The starting design was a 94-residue minibinder with no reliably predicted position on its target, a Caenorhabditis protein containing a helicase superfamily 3 single-stranded DNA/RNA virus domain. Every structure and binding outcome described here was computed, not measured.

Target sequence: MVLRLSWQSTILVVGPSGQGKSTLARQIVEQRNTIFDANSKVCFWYYDTFESVPDSLKNRPEILLREGLPNLEELKKYKDQQAMVVIDDLMTKIDQNSGMERLVSVLAHHYNMTIMFLLHTIFYSKVIRNLRLQASYIILFKNNADKSSVSCLGSQLMPGQCKTFLAVYKDATSQPYTYLLIDLHKNCPDELRLRDNILPSKITHVFIPKS

Starting binder sequence: DDDAADRAIEKIEEPQPNGKGQPRGYIAVTRRKDDDGNSSIRVTLVIREKSDDIYAASIQELGSNDPRRDNLDRIYRLMLDVMSLLIRLIRDNN

Predicted complex (target, then binder):
Amino acid sequence: MVLRLSWQSTILVVGPSGQGKSTLARQIVEQRNTIFDANSKVCFWYYDTFESVPDSLKNRPEILLREGLPNLEELKKYKDQQAMVVIDDLMTKIDQNSGMERLVSVLAHHYNMTIMFLLHTIFYSKVIRNLRLQASYIILFKNNADKSSVSCLGSQLMPGQCKTFLAVYKDATSQPYTYLLIDLHKNCPDELRLRDNILPSKITHVFIPKS
Amino acid sequence: DDDAADRAIEKIEEPQPNGKGQPRGYIAVTRRKDDDGNSSIRVTLVIREKSDDIYAASIQELGSNDPRRDNLDRIYRLMLDVMSLLIRLIRDNN
């Protein structure tokens, strides 16, 4: 891995079922202290159904499995451990919770935590759209069924250069289980925002628009 | 170690059949062996034309499991800053 991701971040991992979203999330959790500038001791994994949780996470004492949405009172007890918080496929419950934006802000700014959302889309609801505006990183898997959402995102991130964005996205997602990283962190140089692979010991491509 | 860098340079600089994707530049960050260790870590950066509208920079890391990872991260960040400046210079000259 060439560039570590910043801790205290909000990460959106976006893609349909079967594209590698859960596999990447597990790999990020397992290697989080190499991927991020962090010394994380614990990970909370919030799920909708227990059967959807990767089996390799079910036997680890540092992985705290929880059904439903996060409880701020419980998470407060872990603020000294640089916990990672994963919210796995809870889009309907997220939409029903008006406090989700405040939760993200508290975890990042007051609890020194990184939160990762696993989502099918980023244009589902007003709550999801607001989470996107707070995201430090967006990871996009291939989505053959909803190309309009990727195009809309490209028009917002690269006004007047949406075709270039779509070409980068298509290239980055051209192989099975590959993805585009969009680095929206305030400290990222503009030339480095579009990348692929974030996992250690692999080649990373940075895609730079010529104009 | 030096041989590995030379092989990486040779592979990256090979012409592409369609004329696109030829290297525009090469940067390597090499970490020397210390008196206590025998590992050599290299970071190779290649900047290529991907299409008429896109440059792609390929970044390859060898020996990433070094216990002195924090120092490597500082070197990587400096190299990425240099890469940003180099890309801007290439873009300005085209």

## Design 1: positions 49, 58, 76 and 91

The binder received E to R at position 49, S to A at 58, Y to W at 76 and R to F at 91, none with an established target contact. The variant was predicted to bind less strongly than the start. It too lacked a dependable pose, leaving the decline unexplained, and the start remained the working design.

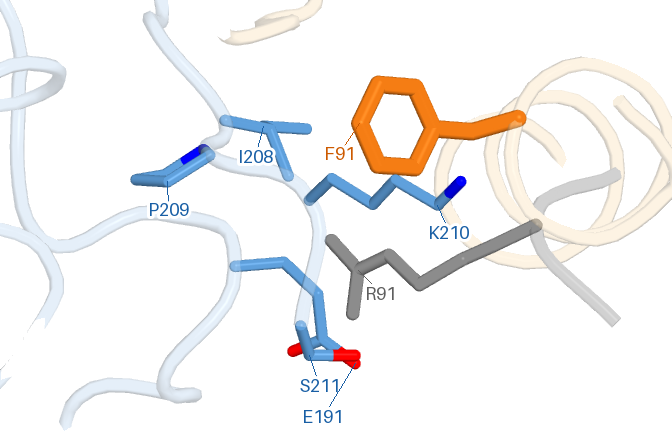
R to F at position 91 near target E191 and I208 to S211, with the old side chain gray, the new orange and target residues blue. In every panel, a dashed line is a polar contact in that particular model; the discussion ignores those that don't recur across predictions.

## Design 2: positions 30, 56, 58 and 76

The mutations were T to V at position 30, A to V at 56, S to I at 58 and Y to F at 76, again without known contacts. In predicted binding this was a large improvement, and it became the working design.

A defined pose emerged. In the binder's third strand, V56 lay against target H205 and F207, and I58 against target I203 and H205. Helix residue F76 grazed target R4, while V30 made no consistent contact. Branched hydrophobic residues favor strands and could cover this largely nonpolar patch, although no single mutation could be credited.

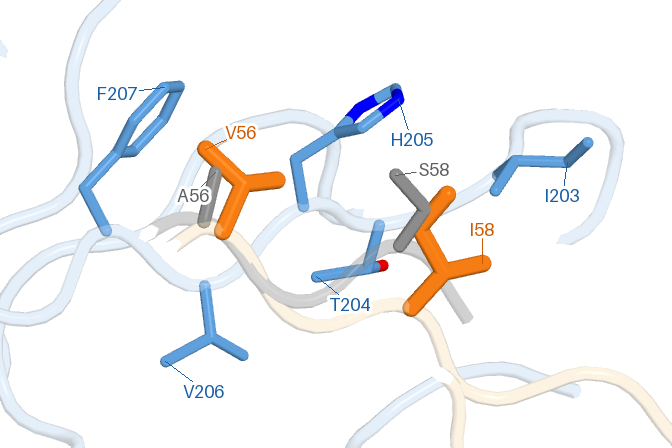
S to I at position 58 and A to V at 56, beside target I203 to F207.

## Design 3: positions 55 and 58

Y to H at position 55 accompanied I to V at 58. Y55 had rested against target K210 and shared a backbone hydrogen bond with target I208; I58 had covered target I203 and H205. The pair made the modelled binder far less sticky and was dropped. The pose became uncertain, perhaps because smaller side chains covered the target strand less well.

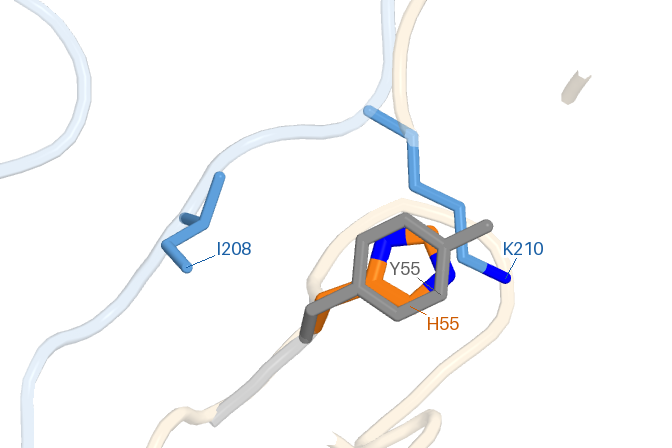
Y to H at position 55, with target I208 and K210.

## Design 4: position 59

I to R at position 59 replaced a strand residue touching target M1 and L3. The complex was predicted to form far less readily, and the mutation was discarded. R59 reached target M1 and V2 and made a backbone hydrogen bond with target T204, while binder L80 shifted from target P189 to L3. Placing a charge among nonpolar groups probably cost more than that bond returned.

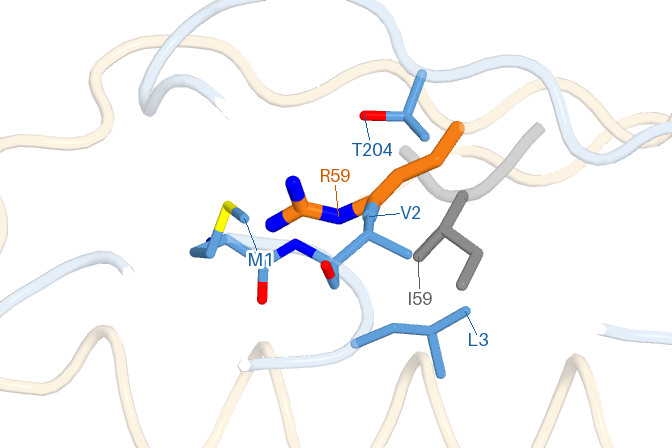
I to R at position 59, with target M1, V2, L3 and T204.

## Design 5: positions 61 and 72

E to I at position 61 came with L to A at 72. E61 had brushed target M1, and L72 had no persistent target contact. In a word, the prediction was worse, and neither mutation was kept. I61 settled against target M1 and A72 stayed clear of the target, so the contacts did not explain the loss.

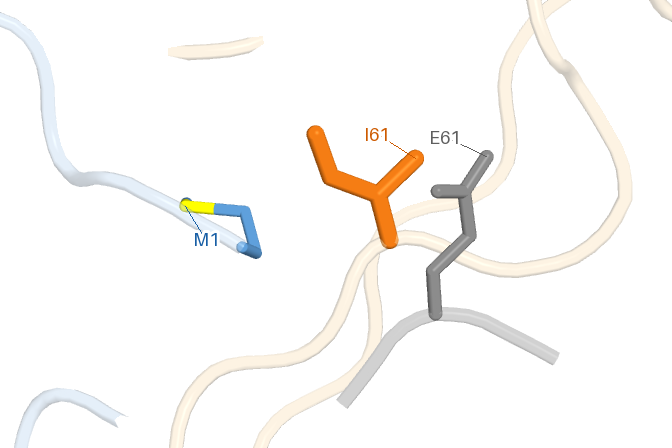
E to I at position 61, with target M1.

## Design 6: positions 51 and 84

S to G at position 51 altered a loop whose backbone hydrogen-bonded to target K210. S to R at 84 replaced a helix residue that skimmed target P189 and E191. The variant was predicted to bind much more strongly and became the working design.

R84 lay along target E191 and formed a salt bridge with it. G51 only grazed target K210, and binder D52 lost its backbone bond to that lysine. The new charge pair was the likelier source of the gain, though the mutations were never separated.

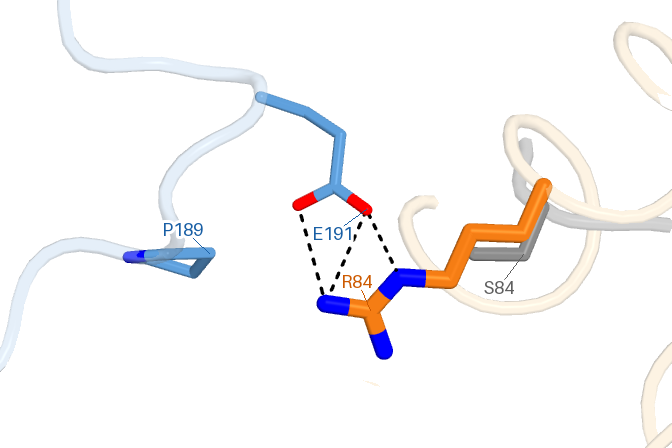
S to R at position 84, with target P189 and E191 and the old binder laid onto the new pose.

## Design 7: positions 54, 61, 75 and 80

This design combined I to V at position 54, E to D at 61, I to F at 75 and L to I at 80. On the target, I54 had contacted T164, V168 and F207; E61 and, faintly, I75 had met V2; and L80 had met P189 and L192. Predicted binding showed neither gain nor loss, so the working design stood.

V54 retained only target F207, D61 brushed target M1 and V2, F75 leaned on target V2, and I80 kept the leucine's partners. Small gains and losses may have cancelled.

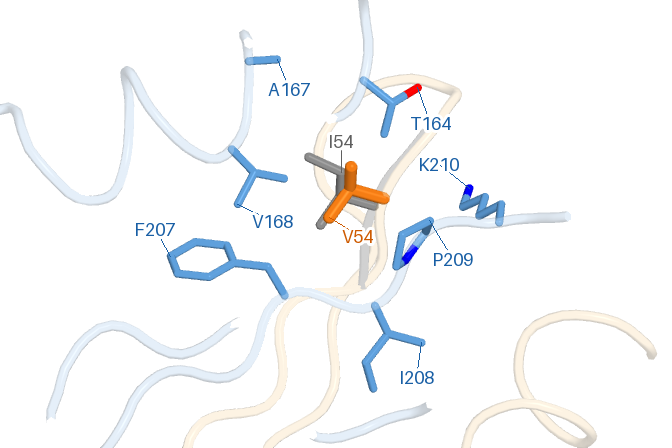
I to V at position 54, with target T164, A167, V168 and F207 to K210.

## Design 8: position 75

I to V at position 75 shortened a helix residue that just reached target V2. The modelled binder was about as sticky as before, and the mutation was not retained. V75 lost the contact, while binder L62 picked up target M1. Position 75 apparently contributed little in this design.

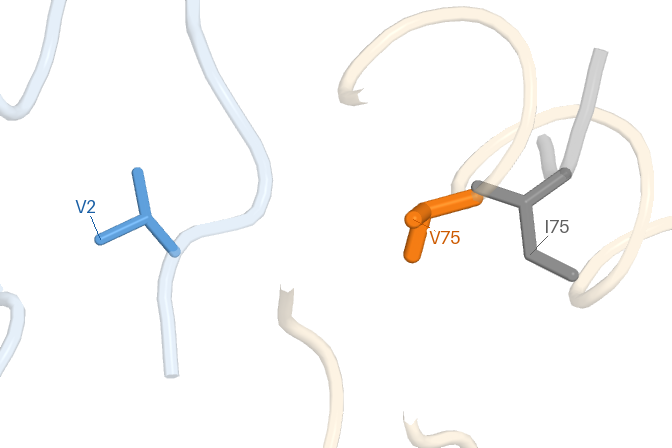
I to V at position 75, with target V2.

## Design 9: position 61

E to M at position 61 removed a charge lying against target V2. The complex was predicted to form about as readily, and E61 stayed. M61 contacted target M1 and V2, binder R69 reached target D37, and binder I59 left target L3. Extra nonpolar contact at the target's possibly mobile terminus seemed to be worth little.

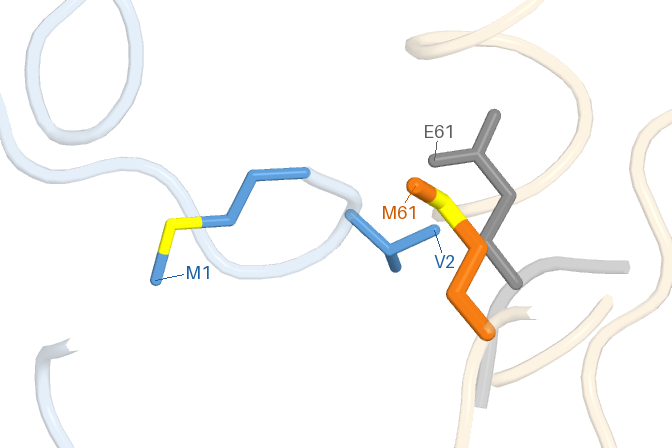
E to M at position 61, with target M1 and V2.

## Design 10: position 87

I to L at position 87 reshaped a helix residue resting on target I208. The computed effect was, in a word, neutral, and I87 remained. L87 preserved the contact amid shifts elsewhere, suggesting that either aliphatic shape suited the site.

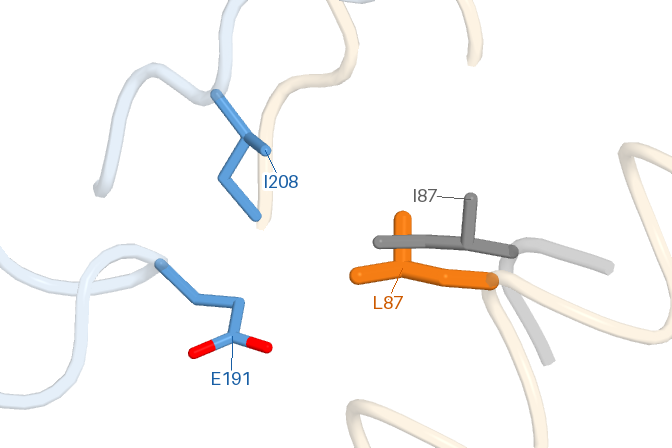
I to L at position 87, with target E191 and I208.

## Design 11: position 76

F to T at position 76 removed a ring nestled among target V2, L3, P189 and L192. The variant was predicted to bind about as strongly and was not adopted. T76 made only glancing contact with target V2 and L3, while binder L80 gained target E191. Despite its many neighbors, the ring appeared dispensable.

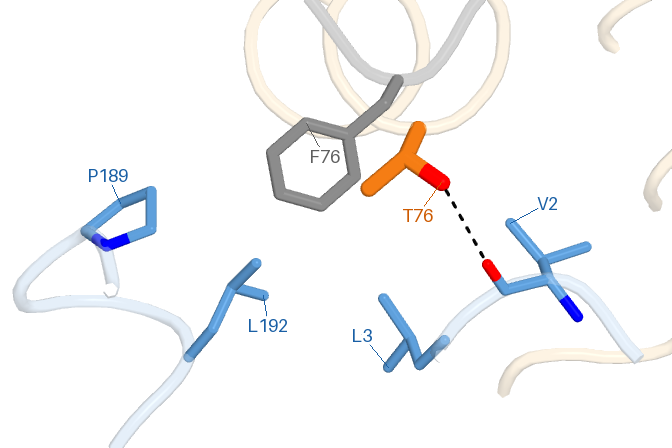
F to T at position 76, with target V2, L3, P189 and L192.

## Design 12: position 49

E to Y at position 49 replaced a second-strand residue salt-bridged to target K210. For predicted binding this was a large step backward, and E49 was kept. No reliable pose remained. Tyrosine could not supply the negative charge, which had probably anchored this end of the interface.

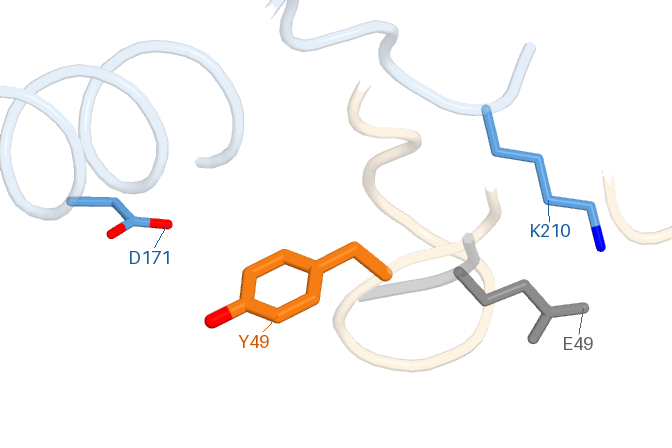
E to Y at position 49, with target D171 and K210.

## Design 13: position 57

A to V at position 57 enlarged a residue whose backbone hydrogen-bonded to that of target V206. It made the modelled binder stickier, and the variant became the working design.

V57 kept that bond without adding contacts of its own. Binder L62 gained target V2 and binder M83 gained target V206, while binder I54, I59 and L80 each lost a partner. Valine's preference for strands may have steadied the backbone pairing.

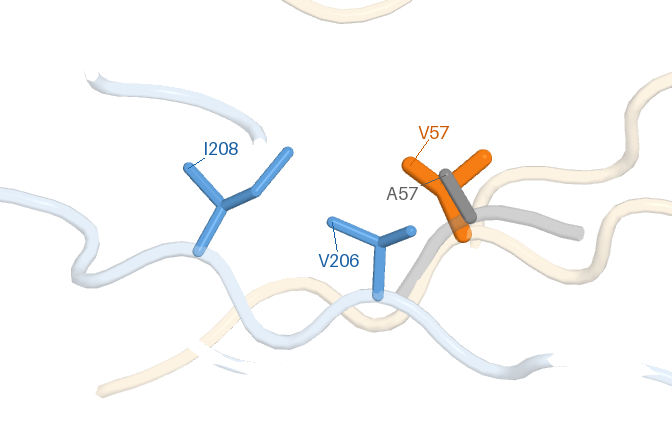
A to V at position 57, with target V206 and I208.

## Design 14: positions 50, 56, 57 and 58

The mutations were K to L at position 50, V to K at 56, V to D at 57 and I to V at 58. K50 had formed a salt bridge with target D171, and the others had lined target H205 to F207. The complex was predicted to form far less readily, and the set was rejected. The pose was no longer defined, plausibly because a charge pair was removed and charges entered the hydrophobic strand.

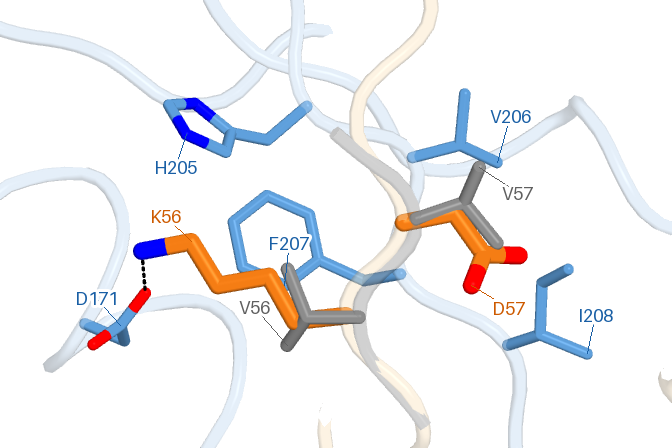
V to K at position 56 and V to D at 57, with target D171 and H205 to I208.

## Design 15: positions 56 and 79

V to T at position 56 was paired with M to K at 79. V56 had covered target H205 and F207, and M79 target L3 and L192. In short, the prediction was much worse, and both were set aside. No pose could be trusted. Each mutation brought polarity to a hydrophobic contact, so either could have been responsible.

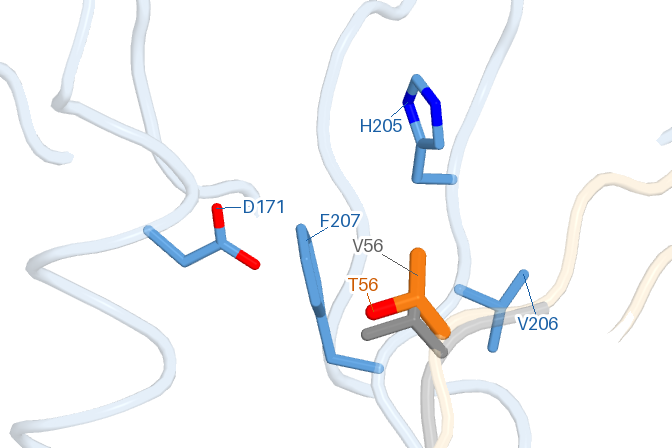
V to T at position 56, with target D171 and H205 to F207.

## Design 16: positions 49, 52, 62 and 83

This design carried E to G at position 49, D to L at 52, L to M at 62 and M to S at 83. On the target, E49 had paired with K210, D52 had brushed it, L62 had touched V2, and M83 had met L192 and V206. The variant was predicted to bind far less strongly and was abandoned. Its placement was uncertain. Losing E49 might have sufficed, as in design 12, though serine at 83 also removed nonpolar bulk.

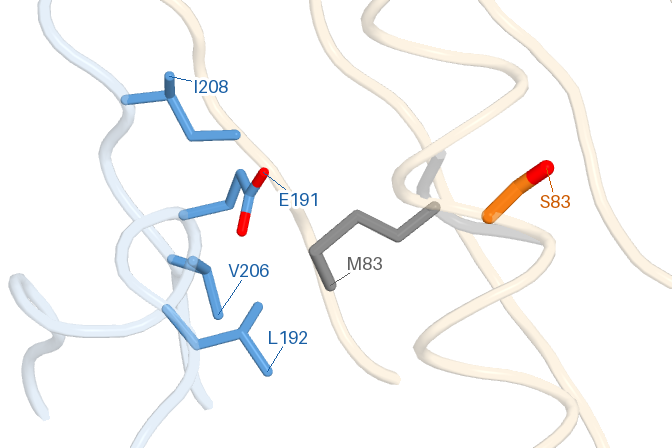
M to S at position 83, with target E191, L192, V206 and I208.

## Design 17: positions 51 and 75

G to Q at position 51 accompanied I to V at 75. By now G51 had a backbone hydrogen bond to target K210, and I75 rested on target V2. Predicted binding fell sharply, and neither mutation was kept. The pose was lost. Since V75 had been tolerated in an earlier background, suspicion fell on glutamine, which may have crowded or strained the loop.

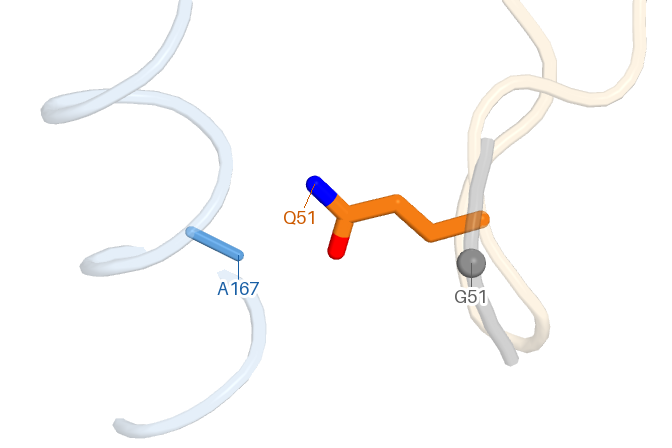
G to Q at position 51, with target A167.

## What the predictions favored

Design 13 was the best overall, with a confidently modelled interface and far better predicted binding than the start. It carried V30, G51, V56, V57, I58, F76 and R84.

Final binder sequence: DDDAADRAIEKIEEPQPNGKGQPRGYIAVVRRKDDDGNSSIRVTLVIREKGDDIYVVIIQELGSNDPRRDNLDRIFRLMLDVMRLLIRLIRDNN

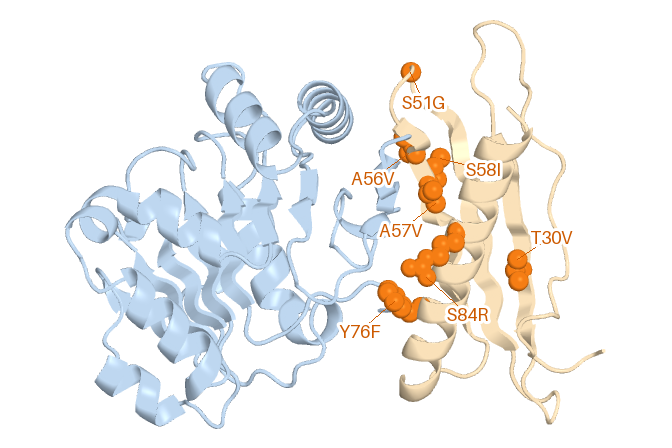
The final complex, with the target pale blue, the binder pale orange and side chains differing from the start as orange spheres.

The predictions favored a binder strand pairing with the target's own, through backbone bonds from binder Y55, V57 and I59 to target I208, V206 and T204. Hydrophobic, strand-forming side chains suited this stretch: valine beat alanine at 57, while V56 and I58, introduced with other mutations, covered target H205 and F207. Alongside, helix residues M79 and M83 met target L3, L192 and V206, although they were never tested alone.

Around this center, the models favored complementary charges: binder E49 opposite target K210, binder R84 opposite target E191 and, less certainly, binder K50 opposite target D171. A small residue appeared to suit loop position 51, whereas positions 61, 75, 76 and 87 each tolerated a lone substitution. The changes to avoid, by these predictions, were removing the acid at 49, putting charge into positions 56 to 59, and shrinking or polarizing several central hydrophobic contacts together.